# Reading a helical interface, mutation by mutation

A lone tryptophan stands out among the leucines, alanines and charged residues of a helical site on the AGAP001342-PA-like protein from Anopheles. The binder is a three-helix minibinder of 68 residues.

Target: MKRNEENKPMGERAIRMLWELRELTELMAWLSTLGGAFSALGDYQHACADTAGKISIHQMKLAFRLGDPSLVARCQLYLAISLTQKTEFAAAKRIIQKVYRSETKQTDPDTRLLKMCQGIWAKLRYEYELHQRQQARKKI

Starting binder: MADLFDLYFIIIFGLGYMSKEEQRKFMERILSITQALLDSLPKTEENKEMRELLEEFEKVAQDYLKQL

The predicted pose of the binder on its target:
């Protein structure tokens, strides 16, 4: 037998499929790392929040390619964080509510996803109140 | 998979204040990762959109570091 038995058409196709899945998974992991970093700095600079939002959109594209609806929902929540940091509170609220309502309708809801919704909701309320106080001070 | 997002939550909730020194170290690491990804992605039409995005990330990171 030559090495070719391990590389016959079936084996080669399976290896290519695994390689493609690994590449997408690794890219998703790197984008999650970059997205988290820019999002954390988004509280200090809106340019970082914008960048994190773009990362979240690309992560959604990859989540669709991976066929993972739970990951898509998580990427939507990442986008909601960026929208909150940019004071786009209505848009962020709509995303959080949509994800939460959709997940609570499931027979076996993902508890971690629901906790994410609750935590991001708390951040949204905090940032909204802070923004409203800053706007009131400027009027004075 | 679940642990992938725990760090995201800790950072986003602002449980820890980041000093300018911590911000510098953090962004320097992110810049290094961005540059490594650019070096690993072939300059093909398929990768064009992703490469342009990473170049934008690199510029944002560099500008941030200059202002610290």

All structures and binding changes here come from computation, and none has been checked by experiment. Each step mutates the template, meaning the best binder so far, and is compared with it.

## Step 1: I12M and L37S

If built, would the I12M, L37S variant beat the template?

Prediction: Probably not; they would be even. Met12 keeps isoleucine's contacts with target Ser39 and Ile81 and adds Gly36, while the small Ser37 nearly loses touch with target Trp30. The pose shifts, and binder Asp6 swaps its salt bridge from target Arg112 to Arg74. Gains and losses may cancel. Neither mutation is kept.

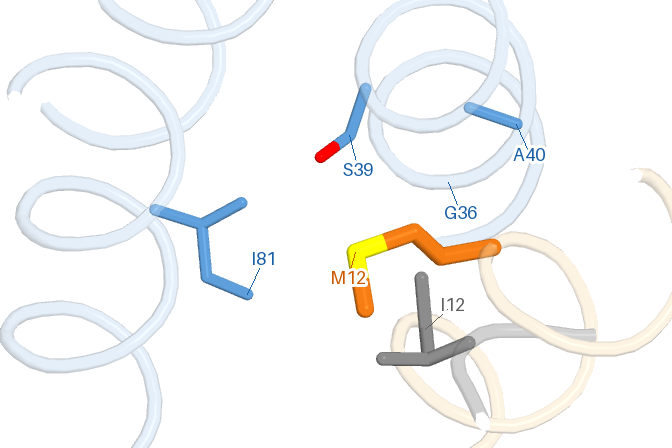
I12M near target Gly36, Ser39 and Ile81, with the old binder overlaid on the new pose: old side chain gray, new orange, target residues blue. Dashes in these pictures mark polar contacts in a single prediction; the text goes by what most predictions agree on, which may be fewer bonds.

## Step 2: I30W

Is I30W an improvement or a regression in binding?

Prediction: A regression. Ile30, on the binder's second helix, rests against target Ala37 and Phe38. Tryptophan yields no reliable pose, perhaps because its rings are too bulky for that space.

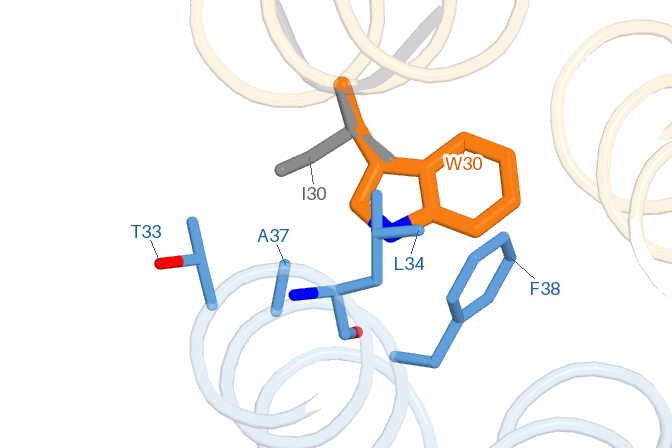
I30W overlaid on the earlier pose, near target Leu34, Ala37 and Phe38.

## Step 3: M1Q and A2L

What do M1Q and A2L together mean for binding?

Prediction: Essentially unaltered binding. These N-terminal positions have no lasting target contact before or after. Elsewhere, binder Asp3 gains a salt bridge to target Arg112, and binder Val60 leaves target Ala47. The template stays.

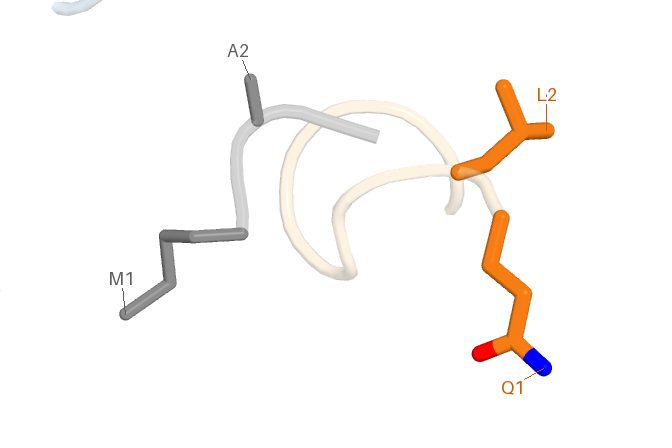
M1Q and A2L, with the old binder overlaid on the new pose and no target residue close enough to draw.

## Step 4: V60M

Would V60M make the binder worse or better?

Prediction: Worse. Val60, on the third helix, fits against target Phe38 and Ala47. With methionine the binder cannot be placed confidently, suggesting that a longer chain crowds this spot.

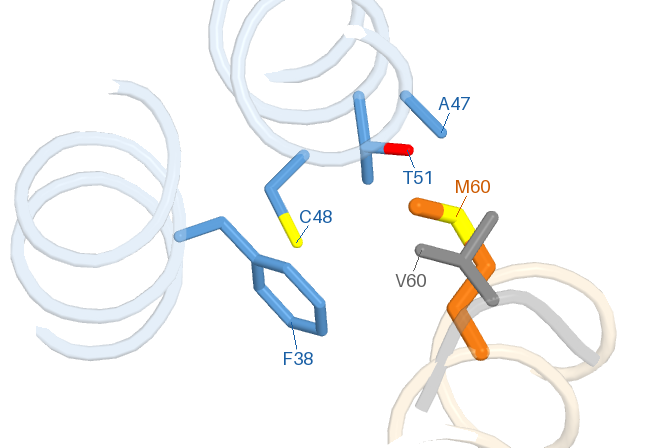
V60M near target Phe38, Ala47 and Cys48.

## Step 5: E56K

Does E56K sacrifice binding strength?

Prediction: Yes, strength drops. Glu56, on the third helix, lies against target Lys54 and forms a salt bridge with it. Lysine leaves the pose uncertain, plausibly because attraction becomes repulsion.

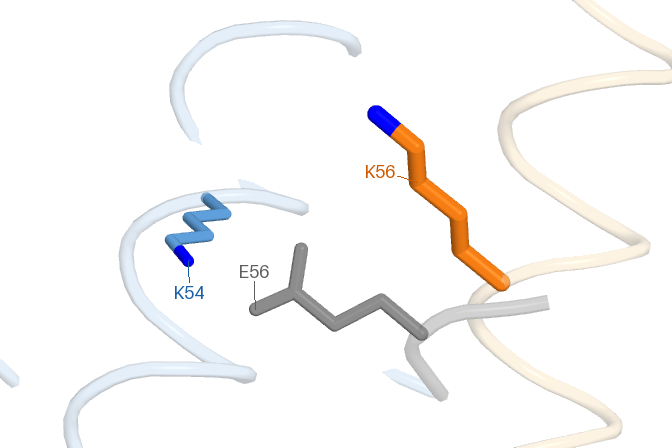
E56K beside target Lys54.

## Step 6: L37I

Would one expect L37I to bind less well than the template?

Prediction: No, comparably. Both isomers touch target Trp30 from the second helix, though binder Glu49 loses contact with target His58. Together with step 1, this suggests a tolerant position. Leu37 stays.

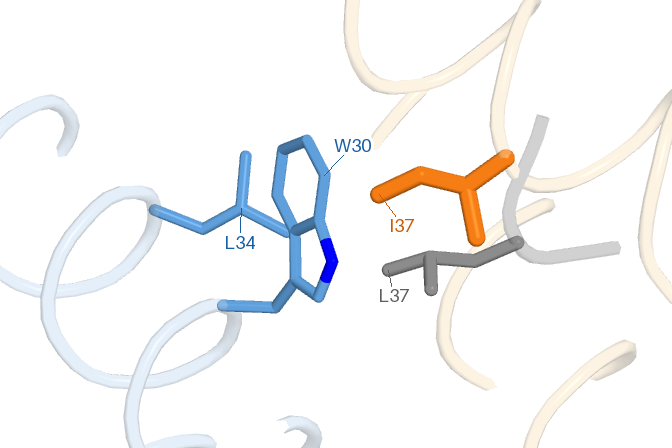
L37I near target Trp30 and Leu34.

## Step 7: F5I and Y64F

Would a binder carrying F5I and Y64F outdo the template?

Prediction: Most likely, and by a wide margin. On the first helix, Phe5 lies against target Arg74 and Tyr78; Ile5 touches Leu71 and Arg74, and its backbone hydrogen-bonds to Tyr78. Phe64 keeps tyrosine's contacts with target Leu41, Gln45 and Cys48. Binder Asp6 settles against target Arg112, while binder Glu49 loses its salt bridge to target Lys61.

The smaller isoleucine may seat the helix better, and shedding a hydroxyl may make position 64 easier to bury, but their effects cannot be separated. Both enter the template.

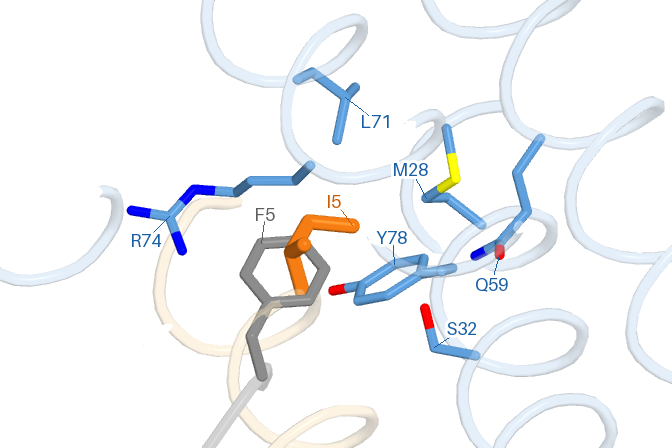
F5I near target Leu71, Arg74 and Tyr78, with the old binder overlaid on the new pose.

## Step 8: F9R and E49Q

Do F9R and E49Q improve binding or set it back?

Prediction: A large setback. In the template, Phe9 covers target Met116, and Glu49 only grazes target His58 and Lys61. The variant has no dependable pose. Arginine would put a charge on a greasy patch near target Arg112, a plausible cause, though neither mutation is tested alone.

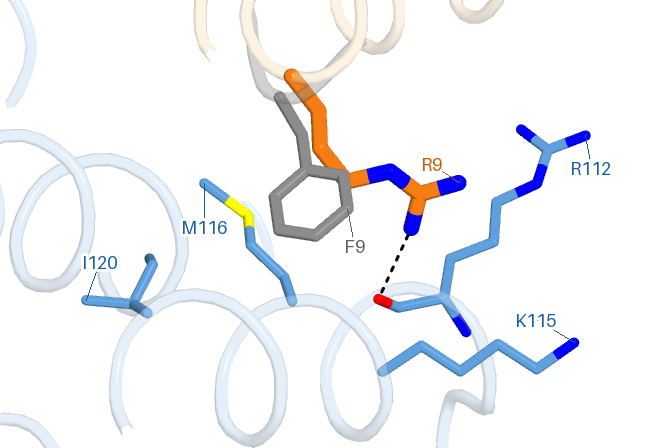
F9R near target Arg112, Lys115, Met116 and Ile120.

## Step 9: M27W

How does M27W affect binding?

Prediction: Greatly reduced binding. Met27, on the second helix, nestles against target Phe38 and Leu41. No convincing pose emerges with tryptophan. As at position 30, a large rigid ring probably overfills the space.

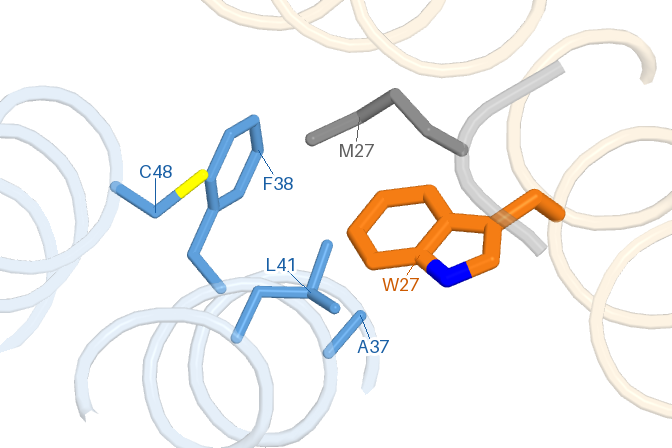
M27W near target Phe38 and Leu41.

## Step 10: M18I

Would M18I hurt binding or help it?

Prediction: It would hurt badly. Met18, in the loop after the first helix, touches target Leu41 and Tyr44, and its backbone hydrogen-bonds to Tyr44. Isoleucine leaves the binder's placement unresolved, so hydrophobicity alone seems insufficient here.

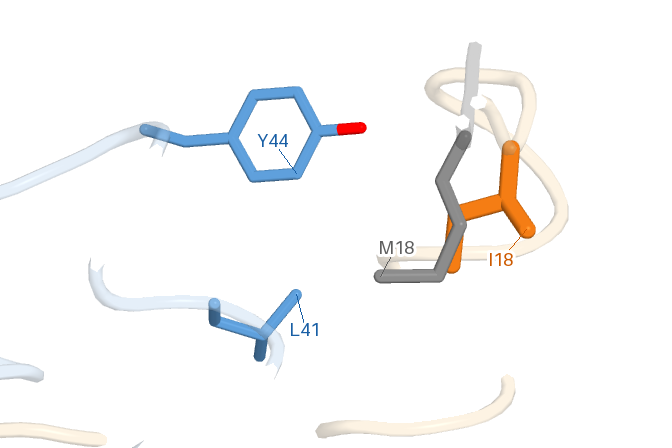
M18I beside target Leu41 and Tyr44.

## Step 11: I5M and M18N

Do I5M and M18N cost binding strength?

Prediction: Yes, a great deal. The pair alters both Ile5, beside target Leu71, Arg74 and Tyr78, and Met18, beside target Leu41 and Tyr44. No trustworthy pose results. Short, polar asparagine seems a poor substitute for Met18, but I5M may contribute too.

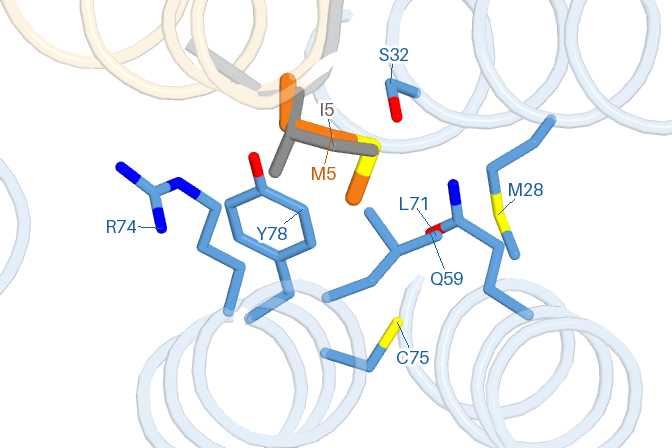
I5M near target Leu71, Arg74 and Tyr78.

## Step 12: M18T

Should one anticipate weaker binding from M18T?

Prediction: Yes, far weaker. Threonine also gives no settled pose. Every replacement tried here is shorter than methionine and branched, so a long, flexible chain may be needed to reach target Leu41 and Tyr44. Met18 stays.

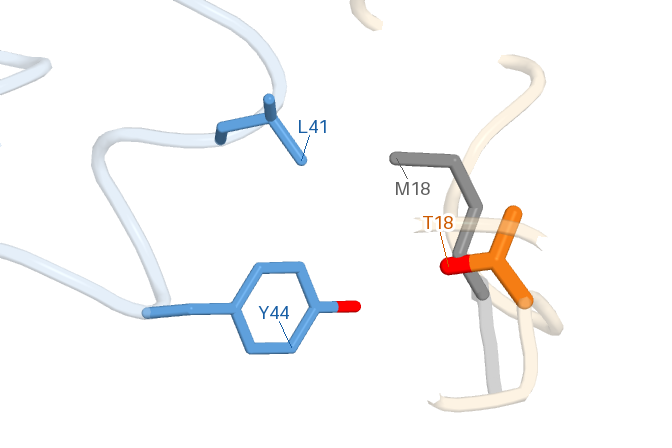
M18T beside target Leu41 and Tyr44.

## Step 13: F57M

Assuming F57M were made, would it surpass the template?

Prediction: Most likely, and by far. On the third helix, Met57 meets the same target residues as phenylalanine: Leu34, Phe38, Thr51 and Ile55. The new contacts arise on the first helix, where Ile5's backbone hydrogen-bonds to target Ser32, Asp6 touches target Arg74, and Tyr8 touches target Ser39. A pliable chain may let the whole binder sit closer. F57M joins the template.

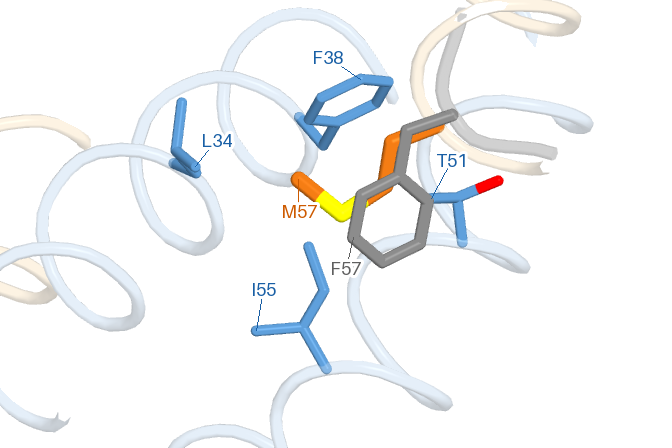
F57M among target Leu34, Phe38, Thr51 and Ile55.

## Step 14: D6E and L53I

Are D6E and L53I a gain or a loss for binding?

Prediction: A large loss. Asp6 forms salt bridges with target Arg74 and Arg112, whereas Glu6, despite the same charge, holds no stable contact. Ile53 keeps leucine's contacts with target Lys54 and Ile55 but misses His58. The pose shifts, and the binder's N-terminal end loses target Thr25, Met28 and Ala29. Side-chain geometry seems to matter, though either mutation could be responsible. Both are dropped.

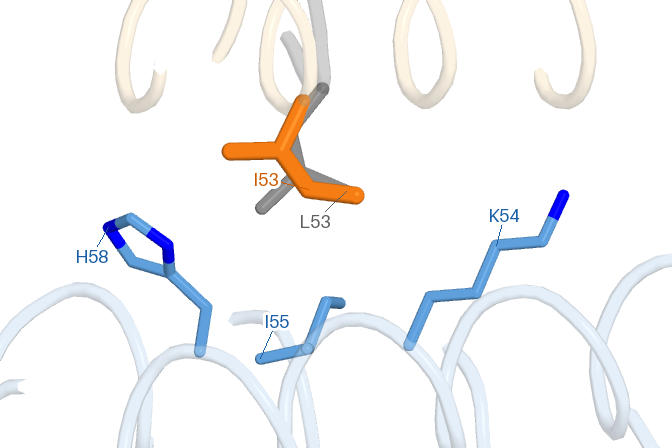
L53I near target Lys54, Ile55 and His58.

## Step 15: E49D

What is the consequence of E49D for binding?

Prediction: Little change. In the current template, Glu49 again forms a salt bridge with target Lys61. The shorter aspartate loses it and only brushes target His58, while binder Tyr17 gains contact with target Tyr44. That bridge appears dispensable. The template is unchanged.

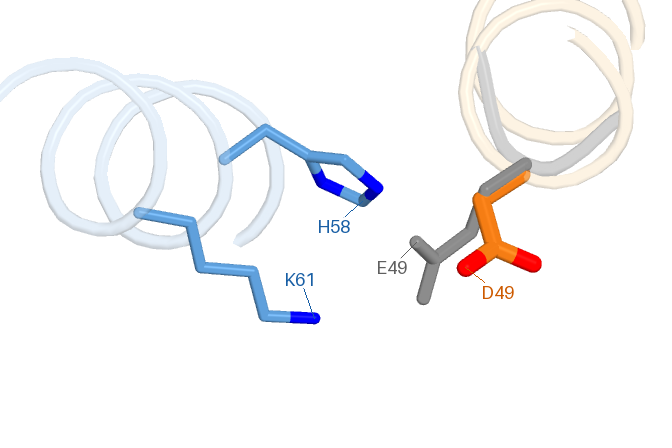
E49D near target His58 and Lys61.

## Step 16: I12H

Would I12H make binding worse or better?

Prediction: Better. On the first helix, His12 retains isoleucine's contacts with target Ser39 and Ile81, reaches Lys123, and hydrogen-bonds to Lys123 and to both the side chain and backbone of Ser39. Binder Asp6 loses some contact with target Arg112. Histidine likely suits this partly polar spot by offering hydrogen bonds that isoleucine and methionine cannot. I12H is kept.

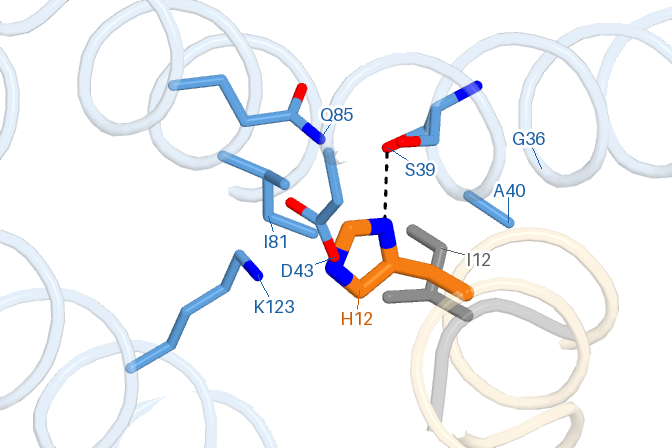
I12H near target Ser39, Ile81 and Lys123.

## What the target asks of a binder

The best design carries F5I, I12H, F57M and Y64F. It has a confidently modelled interface and is predicted to bind far better than the starting binder.

Final binder: MADLIDLYFIIHFGLGYMSKEEQRKFMERILSITQALLDSLPKTEENKEMRELLEEMEKVAQDFLKQL

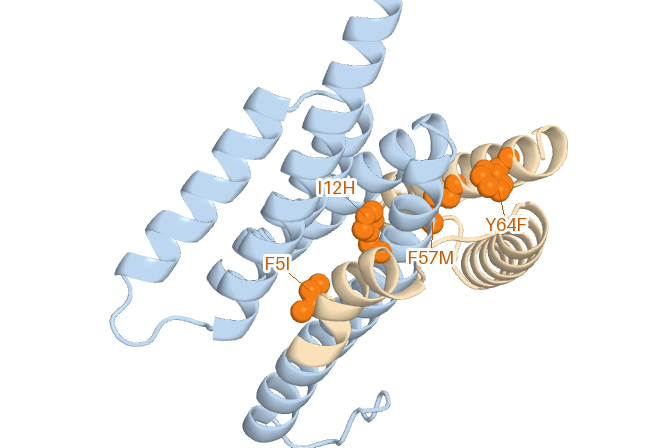
The final complex, with the target pale blue, the binder pale orange and side chains that differ from the start as orange spheres.

The predictions favor closely fitted nonpolar side chains over target Leu34, Phe38, Leu41 and Tyr44: methionine at binder positions 18, 27 and 57, isoleucine at 30 and valine at 60. On the first helix, they favor a hydrogen-bonding histidine at 12. Ile5, Asp6, Phe9, Leu53 and Phe64 also belong to the preferred set, though their evidence comes only from paired mutations.

Among charges, the predictions support an acid at binder position 56, facing target Lys54. Positions 1, 2, 37 and 49 appear more forgiving, despite the prominence of target Trp30 beside position 37. The changes to avoid are tryptophan at 27 or 30, methionine at 60, lysine at 56, and shorter, branched replacements for the loop's Met18.